Designing a minibinder for Lolium ALFIN-LIKE

The target is the PHD finger protein ALFIN-LIKE, from Lolium.

Target sequence: MSKVHAAFKEFQHRRDGLIKALTANLDTIIEEAKKIGKETPYDQRKCLWGLEDKSWELRHAEYPCSEAPPQPEPLPPFEEGMSLIEWTRIVADFSYAWLATFSAYLSSSFTLEERKELLKEIRTLPLMRDVVVLEDKYTS

Starting binder sequence: MPLSPEFREAAERAAQKILEHLNEKKPDLGWRIVRAYPVGDFVFFFVSSKDSVLLLEFEGDEDGDIRYTIYPLSA

Computed backbone of the complex, before any changes:
Amino acid sequence: MSKVHAAFKEFQHRRDGLIKALTANLDTIIEEAKKIGKETPYDQRKCLWGLEDKSWELRHAEYPCSEAPPQPEPLPPFEEGMSLIEWTRIVADFSYAWLATFSAYLSSSFTLEERKELLKEIRTLPLMRDVVVLEDKYTS
Amino acid sequence: MPLSPEFREAAERAAQKILEHLNEKKPDLGWRIVRAYPVGDFVFFFVSSKDSVLLLEFEGDEDGDIRYTIYPLSA
């Protein structure tokens, strides 16, 4: 198995976990997000992580440290007038941004051709914000 | 090639100009930088709109010029 194929498999597994969080487990994520206000200390905010075993986890945010792996953006607070669908799409975009950045971090030693191959594979997958919108829970 | 603060700033300015152009053509899309990350000799910008995502890859050369590549990350 090439290192590109292995990196793409990890990407897919972490993506699967994030999708579960934002579809099947969305109520849990929302309950945690409702606890976040503008005055919530940074290290008490939660970040949504996709894991290699296709699961997800909420972790307290950590202050940036040089050479640390990329951390997902903390869950945004609900703003007045923001719909559940709008909030969920924002989190899906944050999750995809983290996932792409994390994959770039893990593949920093790849050649240009290896990186192009990985990104080509990644782009074959539907955007996370489109997948979470297709859930019947939000379209009825 | 080493990443300097000057390169990172120039790359961000270039990325913002690309987004300004995209938003001028179709303002309803709302192109924005979601995340920036230095990786090796590159700076990557993950940028998003209502219907699309792109990864912008910036690399500097020794003459101070910036080269970039746009990778679509959506179908």

All structures and binding outcomes here are computed predictions, and none is measured in an assay.

Problem: Say we give the binder F to Y at position 42, L to F at position 73 and S to F at position 74. Gain, loss, or no real change in binding?

Solution: A predicted loss, so the starting binder remains the reference for comparison. Its F42, on strand 2, only grazes target R115, while its tail residues L73 and S74 rest on target L119 and L127. The variant cannot be placed reliably, leaving the cause open.

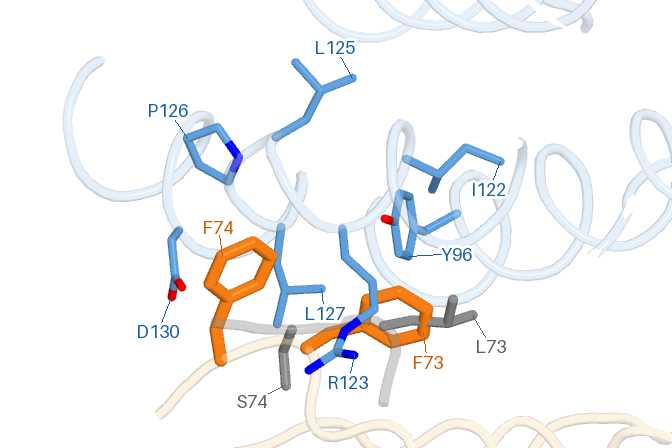
L to F at position 73 and S to F at position 74 near target Y96 and L127, with old side chains gray, new ones orange and target residues blue. The close-ups each come from a single predicted structure, whose polar contacts are dashed; a bond that most other predictions lack is treated as absent in the text.

Problem: True or false: V to I at position 34, Y to E at position 71 and A to E at position 75 weaken the binder.

Solution: True, as modelled. In the reference, V34 on strand 1 meets target A97, Y71 on strand 4 covers target K116 and L119, and terminal A75 brushes target R123. Glutamate may replace the aromatic packing poorly, but no dependable complex confirms this.

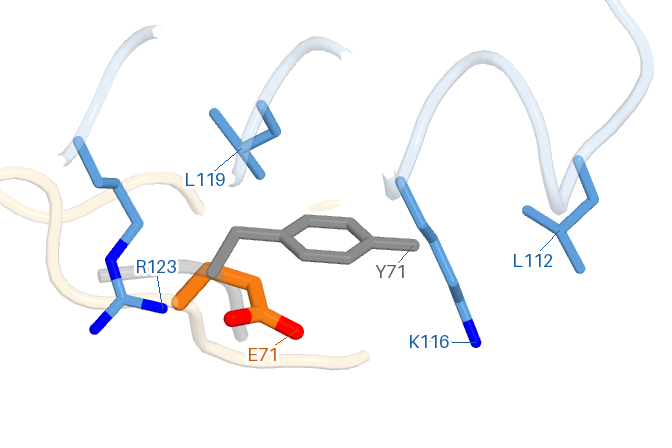
Y to E at position 71, near target K116 and L119.

Problem: Do V to S at position 34, S to T at position 48 and D to M at position 51 enhance affinity over the reference?

Solution: No, predicted affinity falls. The replacements affect binder V34's nonpolar contact, the hydrogen bond from S48 on strand 2 to target R129, and a loop residue at the interface's edge. Their new contacts are uncertain.

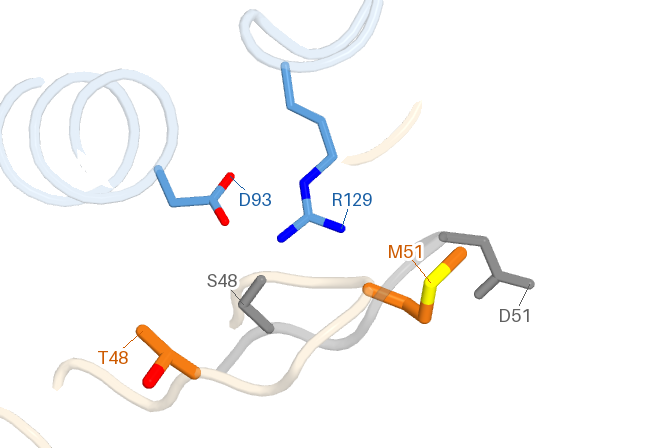
D to M at position 51 and S to T at position 48, near target D93 and R129.

Problem: Is the design with Y to K at position 71 and S to R at position 74 a stronger binder?

Solution: No, it is predicted to be weaker. Its placement is unresolved, but two added positive charges may be unwelcome near target K116 and R123.

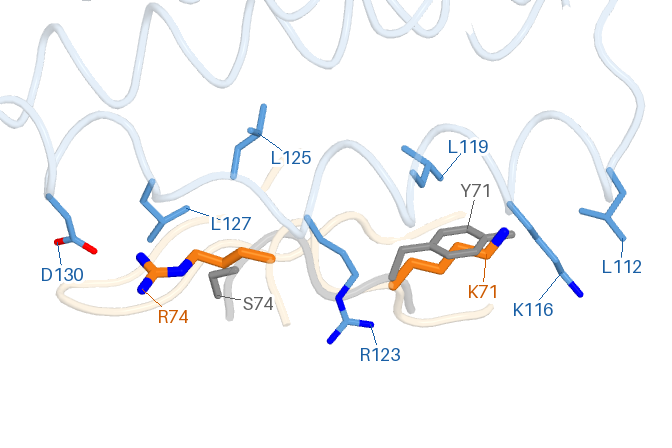
Y to K at position 71 and S to R at position 74, overlaid on the reference pose near target K116 and R123.

Problem: Would V to A at position 39 and L to E at position 73 disrupt binding?

Solution: Yes, computed binding suffers. Binder V39 on strand 1 makes only glancing contact, whereas L73 lies against target L119. Putting a charge beside that leucine is plausibly costly, though the variant yields no trustworthy arrangement.

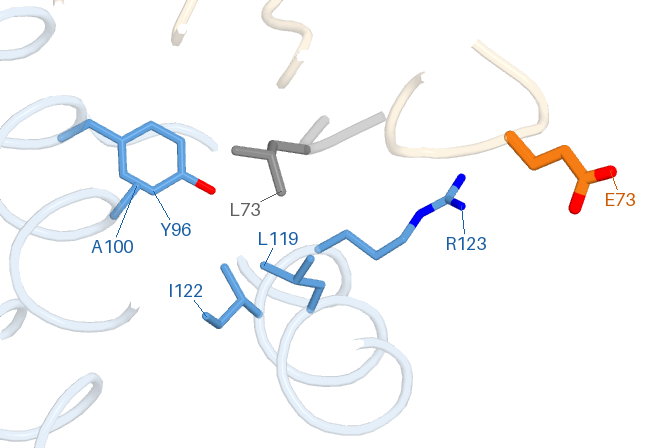
L to E at position 73, overlaid on the reference pose near target Y96 and L119.

Problem: Say we introduce R to M at position 35, S to K at position 48 and E to Q at position 57. Gain, loss, or no real change?

Solution: No real change is predicted, and the reference stays. Binder M35 on strand 1 gains packing against target E73, F94 and A97. Binder K48 pairs with target D93 but approaches the like-charged R129, while Q57 on strand 3 gives up a salt bridge to target R115. Gains and losses may cancel.

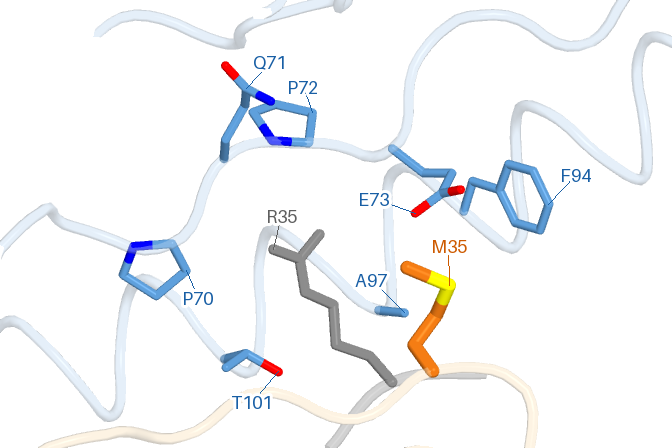
R to M at position 35, near target E73, F94 and A97.

Problem: True or false: K to F at position 50, E to W at position 57 and P to D at position 72 weaken the binder.

Solution: True, by prediction. In the reference, loop residue K50 makes a backbone hydrogen bond to target R129, and P72 touches target R123. Tryptophan cannot keep binder E57's salt bridge, but without a reliable complex no single replacement can be blamed.

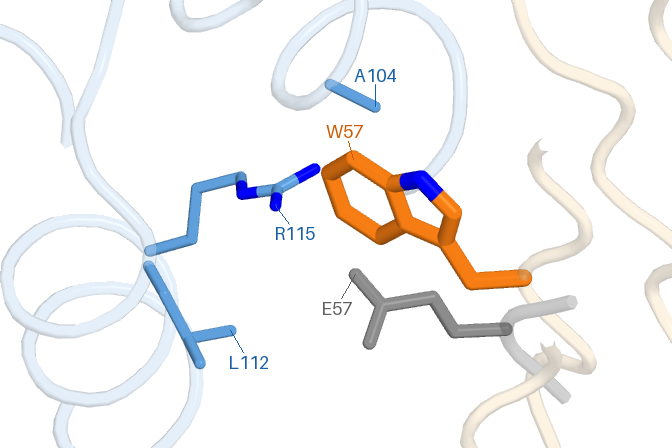
E to W at position 57, near target L112 and R115.

Problem: Do V to F at position 34, S to R at position 49 and Y to S at position 71 enhance affinity?

Solution: No, modelled affinity diminishes. Binder S49's backbone bonds to target R129, so arginine there may bring repulsion, while position 34 gains bulk and position 71 loses its ring. The resulting geometry is unclear.

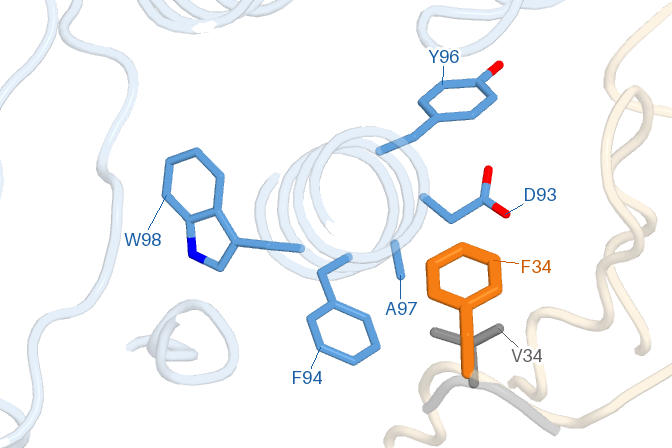
V to F at position 34, overlaid on the reference pose near target F94 and A97.

Problem: Is the design with R to S at position 32 and Y to L at position 37 a stronger binder?

Solution: Yes, it is predicted to be stronger and becomes the reference. On strand 1, binder L37 keeps tyrosine's contacts with target P70 and T101, and V34 now reaches target F94. Yet position 32 loses its salt bridge to target D93, and S48 its hydrogen bond to target R129. Smaller side chains may let the strand settle better.

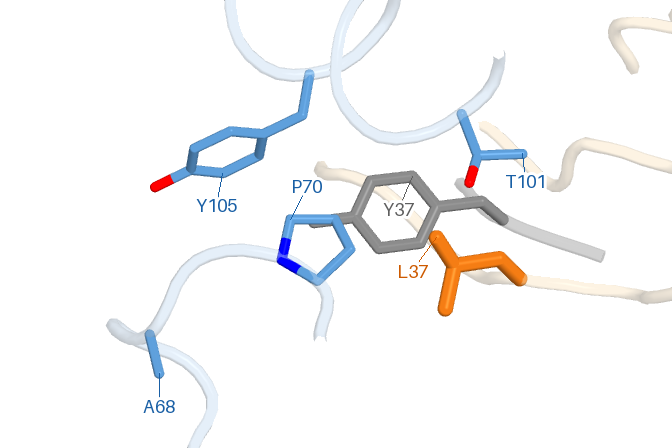
Y to L at position 37, near target P70 and T101.

Problem: Would V to M at position 53, S to N at position 74 and A to N at position 75 disrupt binding?

Solution: Yes, predicted binding weakens. Binder M53 on strand 3 keeps valine's contacts with target Y96 and L127, and hydrogen bonding to target R123 shifts from position 74 to 75. Packing lost elsewhere, against target Y96, Y105 and R115, may explain the decline.

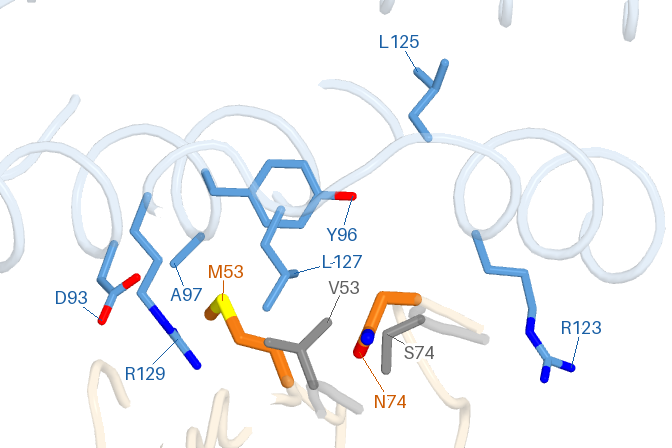
V to M at position 53 and S to N at position 74, near target Y96 and L127.

Problem: Say we introduce F to Y at position 44 and S to N at position 74. Gain, loss, or no real change?

Solution: No real change in computed binding, so the reference stands. Either ring at position 44, on strand 2, lies against target A104, and binder N74 still touches target L127.

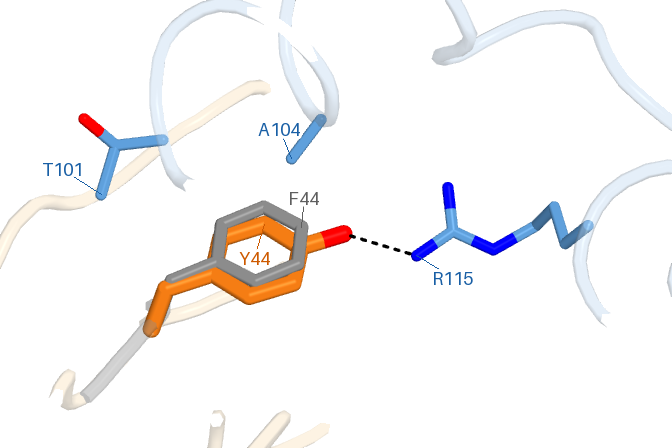
F to Y at position 44, near target A104.

Problem: True or false: K to F at position 50, L to Y at position 55 and Y to K at position 71 weaken the binder.

Solution: True, and the predicted loss is large. In this reference, L55 on strand 3 skims target T101, and Y71 leans on target R115 and L119. Lysine may suit that partly positive patch poorly, though no credible complex emerges.

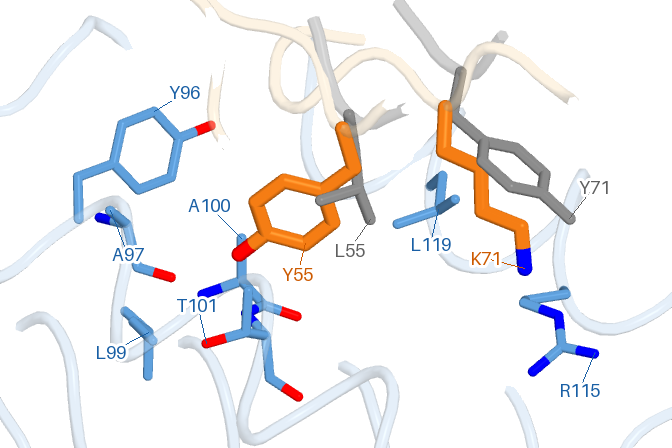
Y to K at position 71 and L to Y at position 55, overlaid on the reference pose near target T101, R115 and L119.

Problem: Do V to I at position 34, F to V at position 46 and A to N at position 75 enhance affinity?

Solution: Yes, predicted affinity rises greatly, making this the reference. Binder I34 meets target D93 and A97, and N75 bonds to the backbone of target R123. On strand 2, V46 keeps target A97 but releases Y96 and A100. Removing the ring may let the sheet approach, since binder R35 now engages target W98 and T101, but no replacement is tested alone.

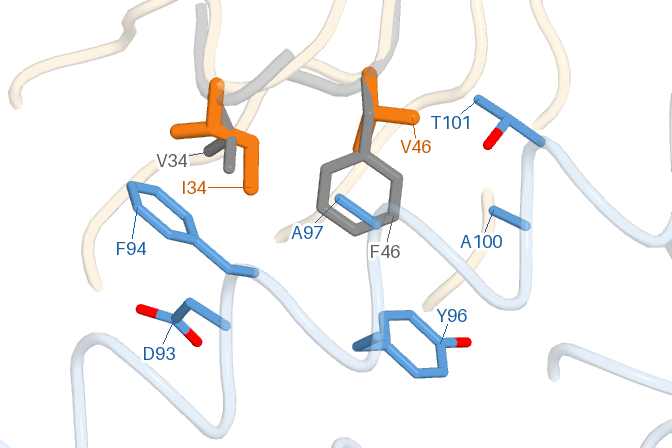
F to V at position 46 and V to I at position 34, near target D93 and A97.

Problem: Is the design with R to A at position 35, D to R at position 51 and R to V at position 67 a stronger binder?

Solution: No, it is modelled as far weaker. Binder D51 and R67 make little or no contact, but R35 forms a salt bridge with target E73, hydrogen bonds with target Q71 and T101, and packs along the helix. Losing that network is the likeliest cause, although the variant's position is undetermined.

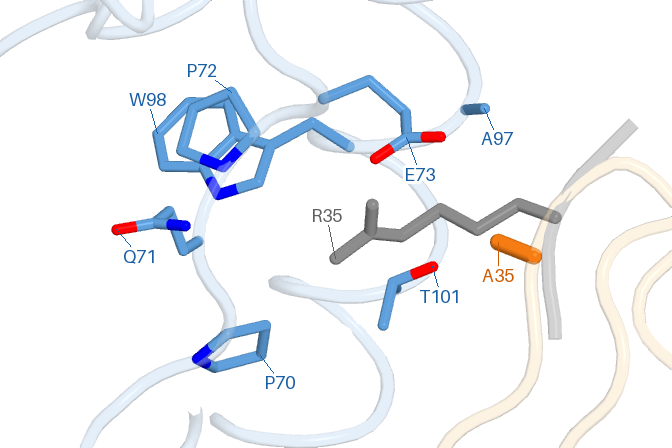
R to A at position 35, near target Q71, E73 and T101.

Problem: Would S to A at position 4, V to M at position 53 and T to I at position 69 disrupt binding?

Solution: No, predicted binding improves, and this becomes the reference. Binder M53 adds target A97 to valine's contacts, I69 on strand 4 newly reaches target L112, and loop residue A4 stays out of contact. Added nonpolar packing probably helps, though M53 also appears in an earlier design that loses ground.

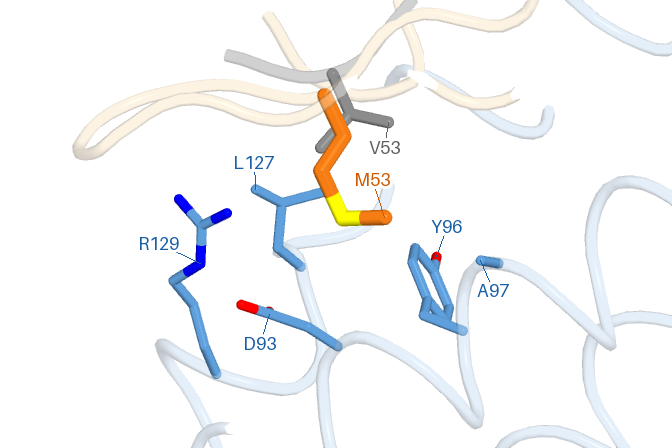
V to M at position 53, near target Y96, A97 and L127.

Problem: Say we introduce F to Y at position 44, S to G at position 49 and K to Q at position 50. Gain, loss, or no real change?

Solution: No real change is expected, and the reference holds. Binder Y44 still meets target A104, although I69 leaves target L112. Positions 49 and 50 hold target R129 through their backbones, which may explain their tolerance here.

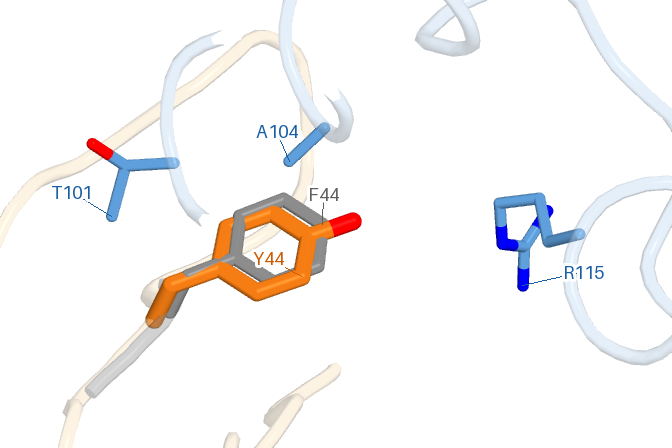
F to Y at position 44, near target T101, A104 and R115.

Problem: True or false: S to D at position 49 and L to Y at position 55 weaken the binder.

Solution: True, predicted binding drops sharply. Binder D49 keeps the backbone bond to target R129, and Y55 touches target A104 as well as L119. Binder M53 shifts from target A97 to D93. These contacts do not explain so large a loss.

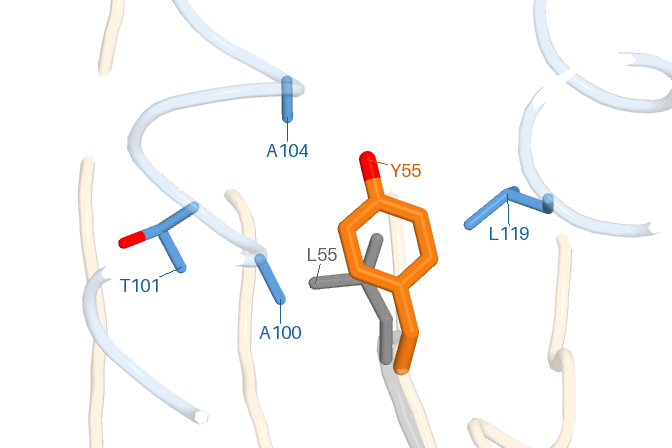
L to Y at position 55, near target A104 and L119.

Problem: Do S to I at position 49, L to F at position 73 and S to D at position 74 enhance affinity?

Solution: No, computed affinity is greatly diminished. In the reference, L73 fits against target A100 and S74 against target L127. Bulk and charge may unsettle this tail, but the new arrangement is too uncertain to tell.

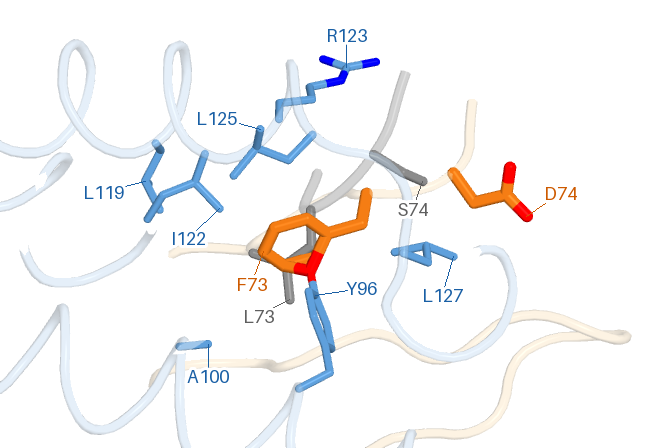
L to F at position 73 and S to D at position 74, near target A100 and L127.

Problem: Is the design with L to A at position 37, V to E at position 39 and L to F at position 55 a stronger binder?

Solution: No, it is predicted to bind about as well, so the reference remains. Binder A37 loses target P70, E39 adds target A104, and F55 spreads from target L119 onto A100, T101 and A104. A ring apparently fits at position 55, without net benefit in this combination.

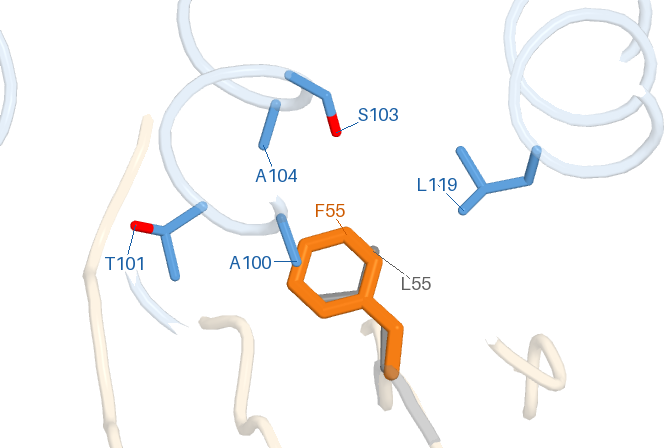
L to F at position 55, near target A100, A104 and L119.

The best design overall carries A4, S32, I34, L37, V46, M53, I69 and N75, and is predicted to bind far better than the start.

Final binder sequence: MPLAPEFREAAERAAQKILEHLNEKKPDLGWSIIRALPVGDFVFFVVSSKDSMLLLEFEGDEDGDIRYIIYPLSN

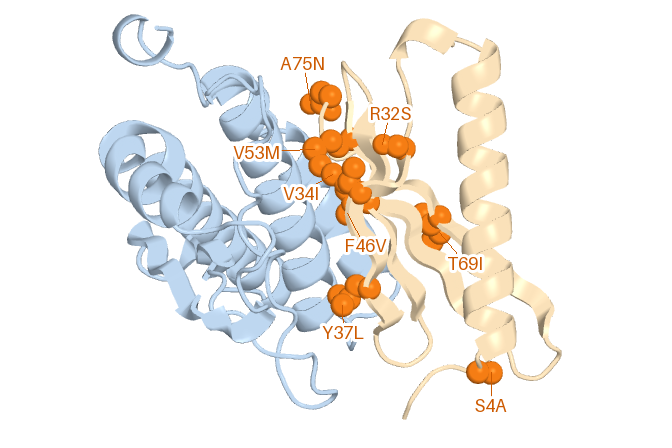
The final complex, with the target pale blue, the binder pale orange and side chains that differ from the start as orange spheres.

The predictions favor a sheet of moderately sized nonpolar side chains against the target's helices. Binder I34, V46 and M53 surround target A97, L37 meets target P70 and T101, and L55 and I69 reach target L119 and L112, respectively. Rings suit position 44, against target A104, and position 71, against target K116 and L119.

Around this core, the favored polar contacts are binder R35 with target Q71, E73 and T101, binder E57 with target R115, and binder N75 with target R123. Binder S48 and the backbone at positions 49 and 50 hold target R129.

The predictions argue against alanine at position 35, tyrosine at 55, charged or small polar residues at 71, phenylalanine or glutamate at 73, and bulky or charged residues at 74. Each warning comes from designs with several replacements, so it marks a risk rather than an isolated cause.